# Designing a nanobody against the FAD assembly factor SdhE

Target, SdhE from Alphaproteobacteria: MTVIPDSPDVVLRPKQKAVLFRAMRRTMSEVERIMQRFIAQELVHMDDVACDRFSELLNQSDADLWDWLTGIKTPPVSVNREDLHRLERYRRE

Starting nanobody: QVQLVESGGGLVQAGGSLRLSCAASRSMRSFVMIGWYRQAPGKQRELVADIILEESPKYADSVKGRFTIARDNAKNTAYLQMNSLKPEDTAVYYCNAQSLRSLTQELWGQGTQVTVSS

Here is the predicted structure of the unmutated complex.
Amino acid sequence: MTVIPDSPDVVLRPKQKAVLFRAMRRTMSEVERIMQRFIAQELVHMDDVACDRFSELLNQSDADLWDWLTGIKTPPVSVNREDLHRLERYRRE
Amino acid sequence: QVQLVESGGGLVQAGGSLRLSCAASRSMRSFVMIGWYRQAPGKQRELVADIILEESPKYADSVKGRFTIARDNAKNTAYLQMNSLKPEDTAVYYCNAQSLRSLTQELWGQGTQVTVSS
Repeated sequence: MTVIPDSPDVVLRPKQKAVLFRAMRRTMSEVERIMQRFIAQELVHMDDVACDRFSELLNQSDADLWDWLTGIKTPPVSVNREDLHRLERYRRE
Repeated sequence: QVQLVESGGGLVQAGGSLRLSCAASRSMRSFVMIGWYRQAPGKQRELVADIILEESPKYADSVKGRFTIARDNAKNTAYLQMNSLKPEDTAVYYCNAQSLRSLTQELWGQGTQVTVSS
């Protein structure tokens, strides 16, 4: 039997919805799971500035995101390191 | 506690149609994603269609143009309209949902059998 706690109706601002749509539609399973964990914990607390800034990270390919999150490659200077670090915290279960 | 219950499966001839329903025991508005998956004997479960909130449907290539996902939050029900059915659509179909707080812990129904005879 699968048990999920009762949850309130989902009410999100337009910029939060934009983040949700893009974060939930990833091509790599590993990146998808990290995004799901991030969204579950962070999305309802993100103001519009945070949403806009995080959206720049969502524009990156999943292959690039994975390489940066795992340390295989160093992210370019144009990538916000703080947002990447926030996302990296959810790489583990 | 929330449960999903599928219905509408059955036996149908190729070229026919079925409409699957997924009823939620509580408000469906709490789910950010509702989806339909299927599993044929000896195969892995595969995504058929899903929908984020009330918009943004996505379909497996094998069902595009033939299947339509919809959700009716007022009735706490999601639907999969299946047209032009083929024998390869034969499978157990499962409803799946993810709430915002439990995105990594998916809720699954028990499944409904769809059998398409040639």

All structures and effects on binding described here come from computed models of the complex, not from measurements.

## L53P/S99R

Binder Leu53, in CDR2, rests against target Lys17, Leu20 and Phe21, while Ser99, in CDR3, grazes target Ile4 and Ser7. What do proline and arginine do here?

Prediction: Modelled affinity falls sharply, and the starting sequence remains the working design. The candidate cannot be placed reliably, so its contacts are unknown. Proline may distort CDR2 or remove useful hydrophobic packing.

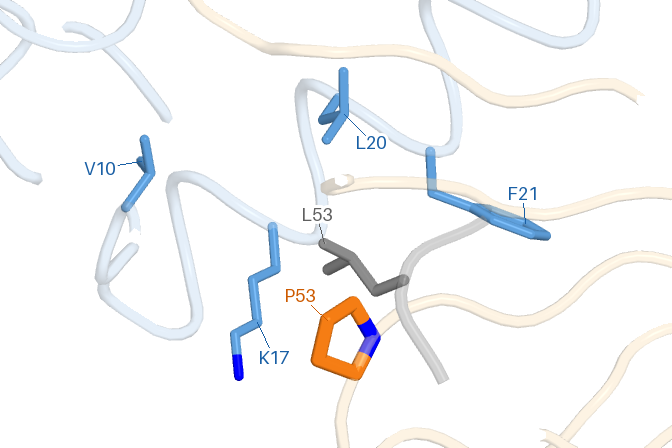
L53P beside target Val10, Lys17, Leu20 and Phe21, with the old side chain gray, the new one orange and target residues blue. Here and below, any dashes link polar atoms that lie close in one sampled model; the description keeps to bonds found in a majority of the models.

## S99R/R101E

Binder Ser99 and Arg101 both make only glancing contact, the latter with target Ser7, Pro8 and Ala40. How does rearranging CDR3's charges affect binding?

Prediction: Computed affinity rises, and this becomes the working design. Glu101 hydrogen-bonds to target Ser7, which Arg99 brushes. Binder Leu100 gains packing against target Val10, while Thr104 loosens from target Gln36 and Arg37. The gains plausibly outweigh that loss.

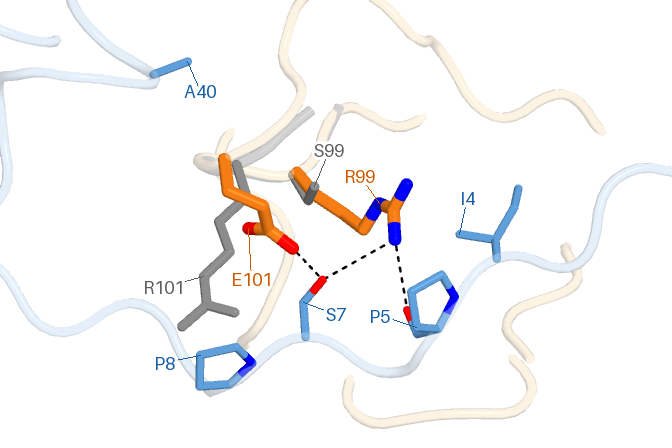
S99R/R101E with target Ile4, Pro5, Ser7, Pro8 and Ala40.

## L100A/T104N

Binder Leu100 leans on target Val10, and Thr104 skims target Arg33, Gln36 and Arg37. What follows from alanine and asparagine?

Prediction: The candidate is dropped because predicted affinity falls. Ala100 still meets target Val10, and Asn104 grazes target Ala40 and Gln41. CDR1 loses hydrogen bonds to target Asp9 and Val10. Binder Glu101 bonds to that valine's backbone but nears the like-charged aspartate, possibly a further cost.

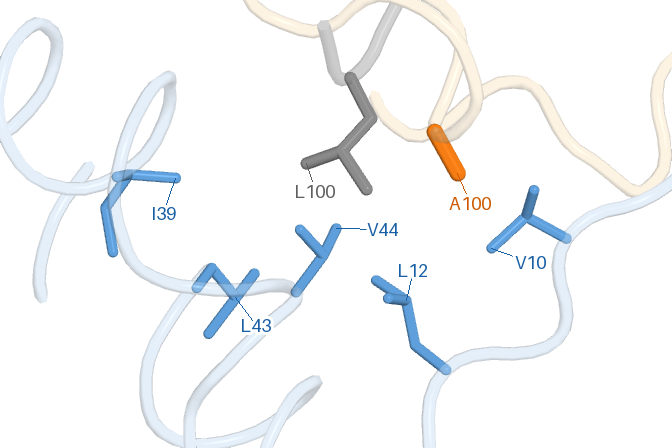
L100A with target Val10, Leu12, Ile39, Leu43 and Val44.

## L100Y/E101Q

Binder Leu100 touches target Val10, and Glu101 hydrogen-bonds to target Ser7. What if the first becomes aromatic and the second neutral?

Prediction: Expected affinity falls, so neither is kept. Tyr100 adds contact with target Ile39 and Ala40, including a hydrogen bond to the Ile39 backbone. However, Gln101 loses the bond to target Ser7 and binder Arg26 stops packing against target Asp6, which may cost more.

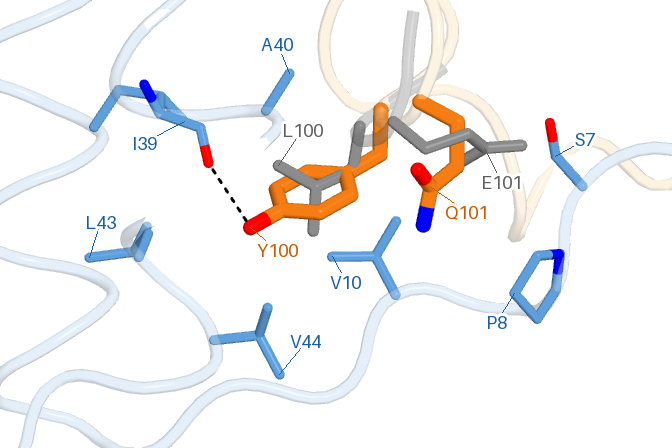
L100Y/E101Q with target Ser7, Pro8, Val10, Ile39, Ala40, Leu43 and Val44.

## M28L/S56D/R99P

Binder Met28 has no stable contact, Ser56 makes a backbone hydrogen bond with target Arg25, and Arg99 brushes target Ser7. How does this combination fare?

Prediction: Modelled affinity holds level, and the working design stands. Asp56 adds a salt bridge to target Arg25 and packing against Phe21, while Leu28 and Pro99 have no steady partners. Losing binder Arg26's salt bridge and Glu101's hydrogen bond may cancel the gains.

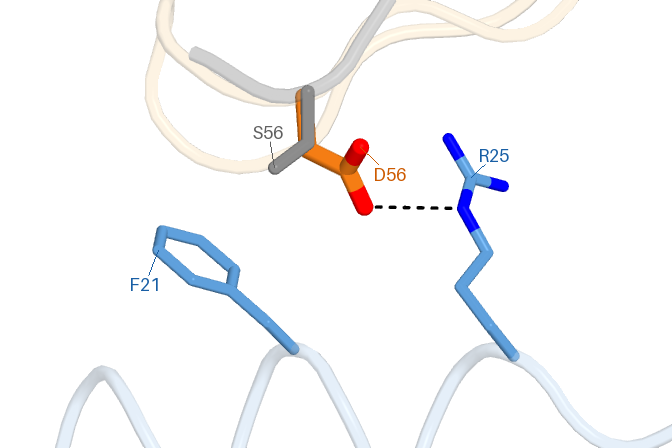
S56D with target Phe21 and Arg25.

## E55D/Q98R

Binder Glu55 lies against target Phe21, and Gln98 grazes target Met24 and Gln36. Do a shorter acid and an added positive charge matter?

Prediction: There is little change in computed affinity, and neither is adopted. Asp55 only skims target Phe21, as Arg98 does target Gln36. New contacts between the two chains' N-termini may offset the lost packing.

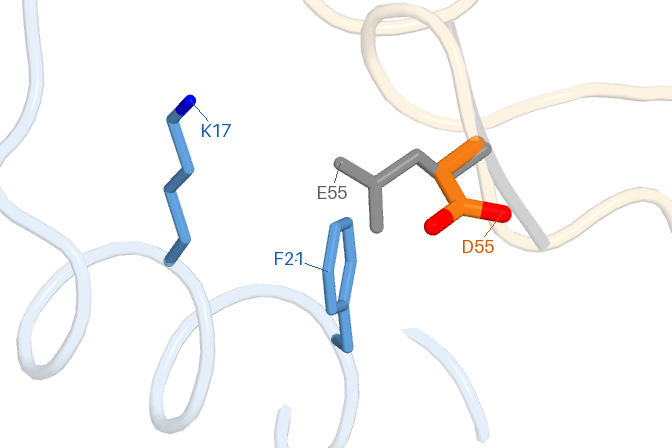
E55D with target Lys17 and Phe21.

## L53Y/R99K

Binder Leu53 sits on the target helix bearing Lys17, Leu20 and Phe21, while Arg99 lightly touches target Ser7. What happens with tyrosine and lysine?

Prediction: A large fall in expected affinity rules this out. Tyr53 trades target Phe21 for Leu12, and Lys99 bonds to the backbone of target Pro5. CDR1 loses its hydrogen bonds to target Asp9 and Val10, perhaps because the bulkier ring shifts the fit.

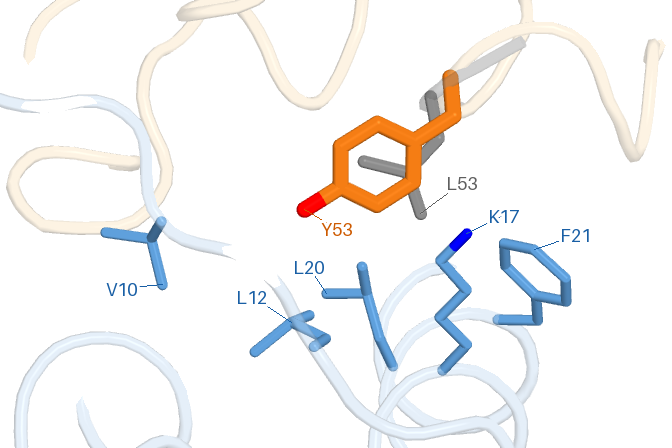
L53Y with target Val10, Leu12, Lys17, Leu20 and Phe21.

## S56N/P57I

Binder Ser56 has a backbone hydrogen bond with target Arg25, which Pro57 just reaches. What comes of replacing both CDR2 neighbours?

Prediction: Modelled affinity rises, and both substitutions carry forward. Asn56 keeps the backbone bond, adds another hydrogen bond to target Arg25 and packs against target Phe21. Binder Lys58 no longer holds its charge near the arginine's. Better bonding and less repulsion probably help, though the substitutions' shares cannot be separated.

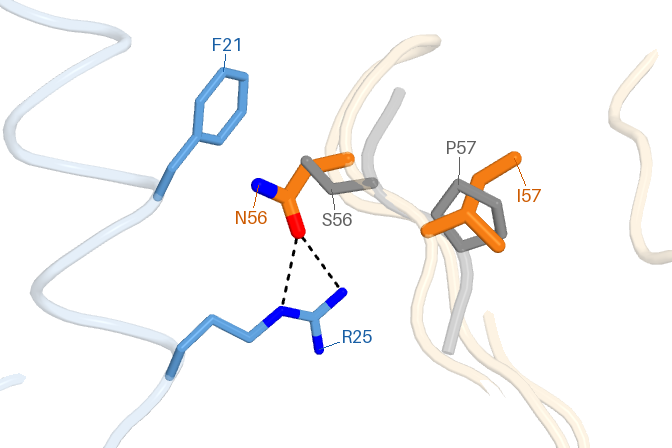
S56N/P57I with target Phe21 and Arg25.

## S27M/D50E/T104A

Binder Ser27 hydrogen-bonds to target Asp9, Asp50 forms a salt bridge with target Arg25, and Thr104 skims target Arg33, Gln36 and Arg37. What does changing all three do?

Prediction: Computed affinity falls, leaving the working design unchanged. Met27 loses contact, Glu50 keeps the bridge and Ala104 stays peripheral. Despite new contacts elsewhere, binder Arg29 loses its backbone bond to target Val10 and Ile52 leaves target Leu20 and Arg25, a possible explanation.

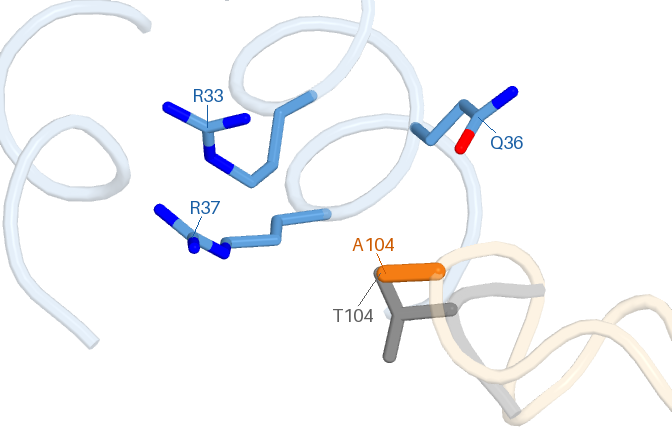
T104A with target Arg33, Gln36 and Arg37.

## S30T/T104G/E106Q

Binder Ser30, in CDR1, contacts target Ser7. In CDR3, Thr104 grazes the target helix around Gln36, and Glu106 has no steady partner. Where do these substitutions lead?

Prediction: All three join the working design, as predicted affinity rises. Thr30 still contacts target Ser7, Gly104 brushes target Gln36 and Gln106 remains free, while binder Met33 loses packing against target Met24. These contacts do not explain the gain.

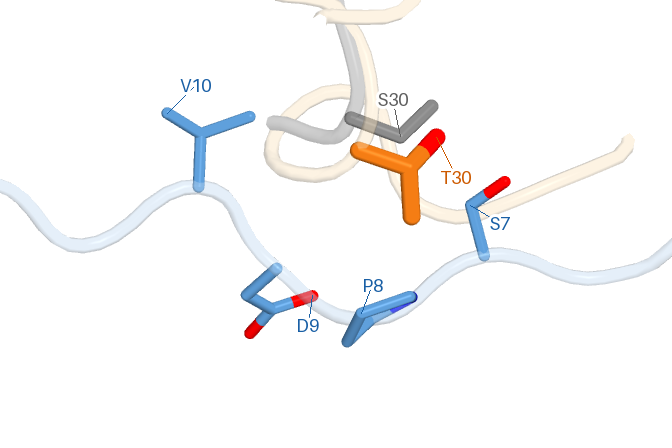
S30T with target Ser7, Pro8, Asp9 and Val10.

## T30S/N56Q/Q98R

Binder Thr30 touches target Ser7, Asn56 engages target Phe21 and Arg25, and Gln98 skims target Gln36. What if the first shrinks and the others lengthen?

Prediction: Expected affinity falls, and the candidate is set aside. Ser30 merely grazes target residues 8–10, and Arg98 adds nothing firm. Gln56 keeps both partners but loses the backbone bond with target Arg25, so it may be too long.

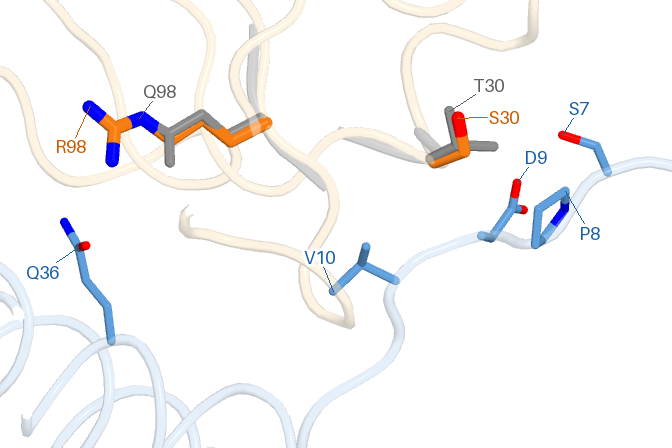
T30S/Q98R with target Ser7, Pro8, Asp9, Val10 and Gln36.

## E55W/R99N

In the working design, Glu55 forms a salt bridge with target Lys17 and rests on Phe21, while binder Arg99 packs against target Ser7. How do tryptophan and asparagine compare?

Prediction: Neither is retained, since modelled affinity falls. Asn99 hydrogen-bonds to target Ser7. Trp55 still meets target Phe21 but cannot form the salt bridge, a likely cost.

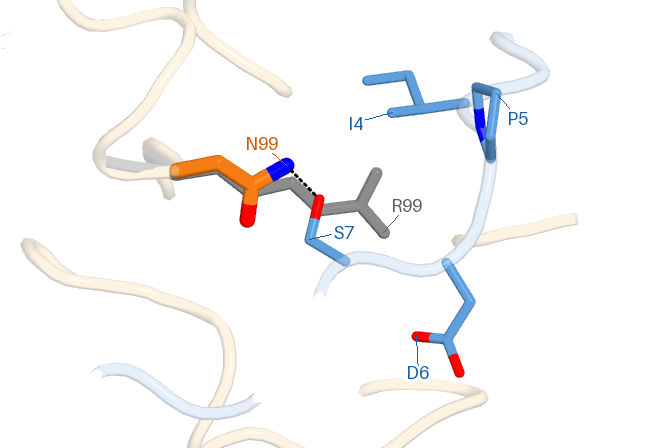
R99N with target Ile4, Pro5, Asp6 and Ser7.

## T30S/D50E/L103F

Binder Thr30 meets target Ser7, Asp50 pairs with target Arg25, and Leu103, in CDR3, nestles among target Met24, Gln36 and Ile39. What does resizing these side chains do?

Prediction: Computed affinity falls steeply, and the working design stays. Ser30 keeps its contact, Glu50 loses the salt bridge, and Phe103 extends to target Leu20 and Ala40. Binder Val32 and Ile52 lose target Leu20, suggesting that the ring crowds them out.

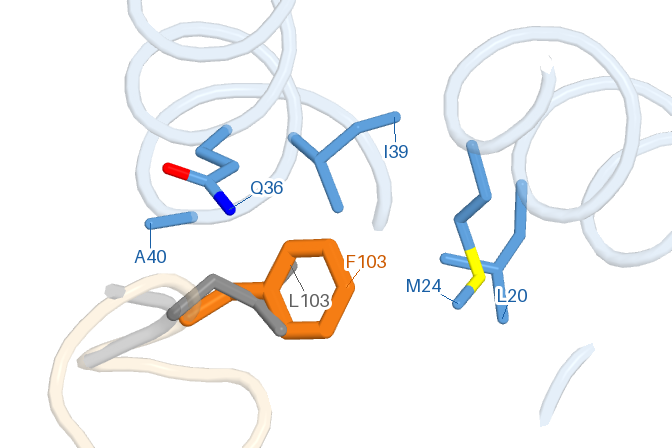
L103F with target Leu20, Met24, Gln36, Ile39 and Ala40.

## L53W/N56Q/R99I

Binder Leu53 now contacts target Val10, Lys17, Leu20 and Phe21. Binder Asn56 holds target Phe21 and Arg25, and Arg99 touches target Ser7. What is the effect of replacing them together?

Prediction: The candidate is discarded after a large fall in expected affinity. No dependable binding arrangement emerges, so contacts offer no explanation, although tryptophan may be too bulky for the leucine's site.

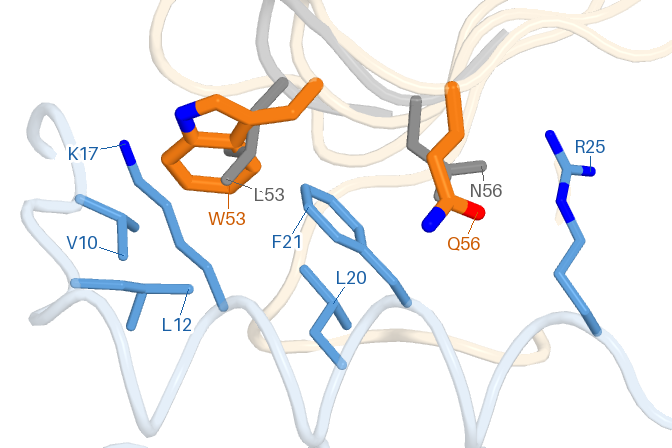
L53W/N56Q with target Val10, Leu12, Lys17, Leu20, Phe21 and Arg25.

## L53F/Q98Y

Binder Leu53 spans target Val10 and the Leu20 helix, while Gln98 just reaches target Gln36. What do two aromatic rings bring?

Prediction: Modelled affinity falls far, and both are rejected. Phe53 adds target Leu12, and Tyr98 packs against target Met24 and Gln36, bonding to the latter's backbone. Yet binder Val32 and Ile52 lose target Leu20, and Arg29 loses its bond to target Val10. Added bulk seems to displace established contacts.

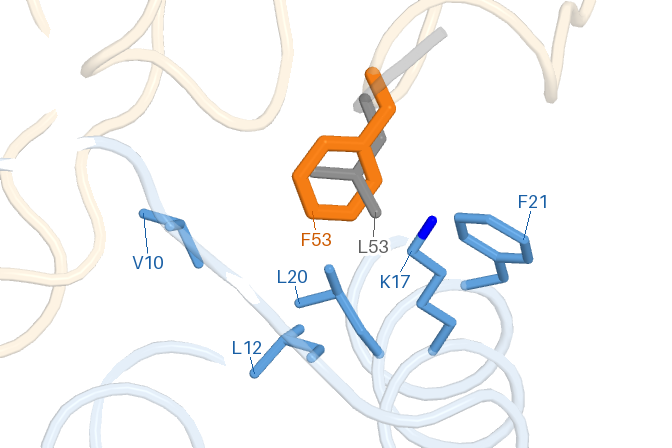
L53F with target Val10, Leu12, Lys17, Leu20 and Phe21.

## V32I/G104Q

Binder Val32, in CDR1, rests on target Leu20, and Gly104 brushes target Gln36. What happens when both grow?

Prediction: Computed affinity falls, so the working design is kept. Ile32 retains target Leu20, and Gln104 reaches target Arg37. Binder Leu100 switches from target Val10 to Ile39, which may reflect a less favorable CDR3 position.

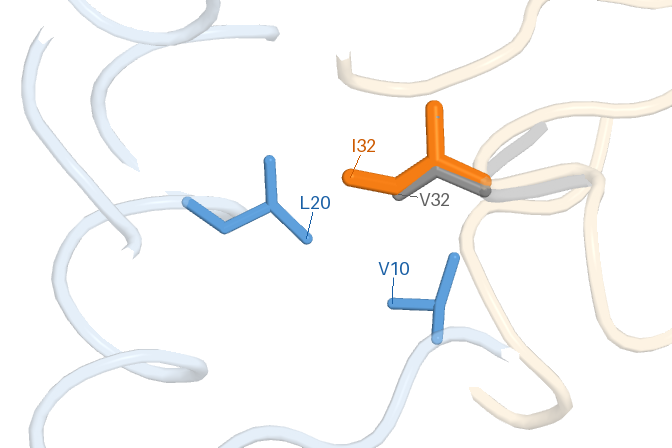
V32I with target Val10 and Leu20.

## L53V/L100R

Binder Leu53 and Leu100 both touch target Val10, with Leu53 also covering target Lys17, Leu20 and Phe21. How do valine and arginine behave here?

Prediction: Expected affinity falls sharply, and neither carries forward. The model finds no convincing placement. Valine may underfill its site, and arginine may be poorly suited to hydrophobic surroundings.

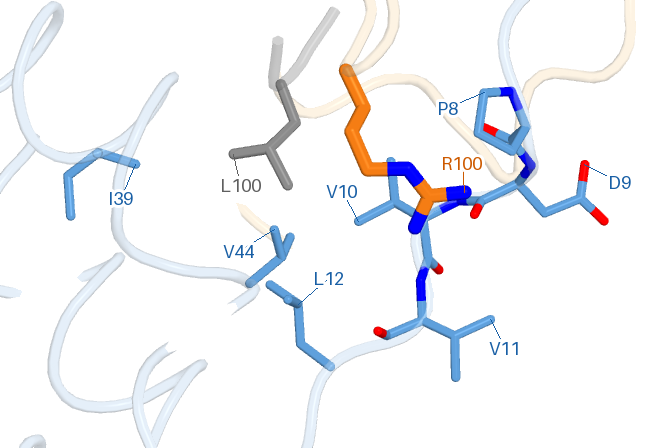
L100R, overlaid on the working design's pose, with target Pro8, Asp9, Val10, Val11, Leu12, Ile39 and Val44.

## S30T/S56N/P57I/S99R/R101E/T104G/E106Q

The best design carries these substitutions. Its predicted affinity is far above that of the starting nanobody, and its interface is modelled with confidence.

Final sequence: QVQLVESGGGLVQAGGSLRLSCAASRSMRTFVMIGWYRQAPGKQRELVADIILEENIKYADSVKGRFTIARDNAKNTAYLQMNSLKPEDTAVYYCNAQRLESLGQQLWGQGTQVTVSS

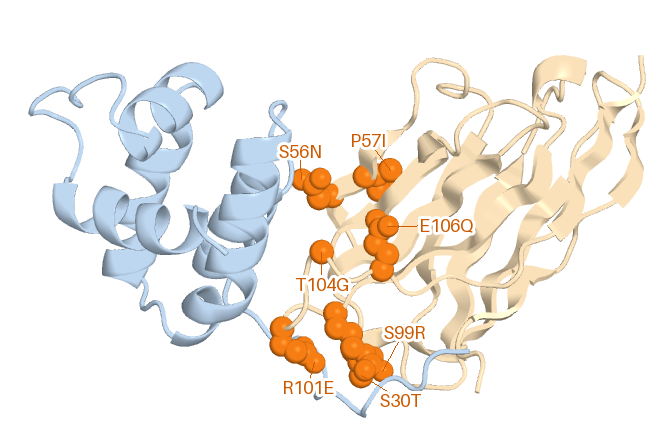
The whole final complex, with the target pale blue, the binder pale orange and side chains that differ from the start as orange spheres.

## What SdhE wants from a binder

Substitutions always came in groups, so preferences at single positions are inferences.

The predictions favor moderately sized aliphatic side chains on the hydrophobic surface formed by target Val10, Leu20, Phe21, Met24 and Ile39. Binder Val32, Ile52, Leu53, Leu100 and Leu103 supply them. The case is strongest for Leu53, since every candidate replacing it fares far worse.

Around that core, they favor matched polar groups: binder Asp50 and Asn56 at target Arg25, Glu55 at target Lys17, Arg26 at target Asp6, and Glu101 at target Ser7. Binder Thr30, Ile57, Arg99, Gly104 and Gln106 accompany gains, though their individual roles are unresolved.

The models argue against aromatic bulk at binder positions 53 and 103, and against changes that break the backbone bond between binder Arg29 and target Val10 or pull binder Ile52 off target Leu20. Candidates that lose either contact fall in predicted affinity even when they gain others.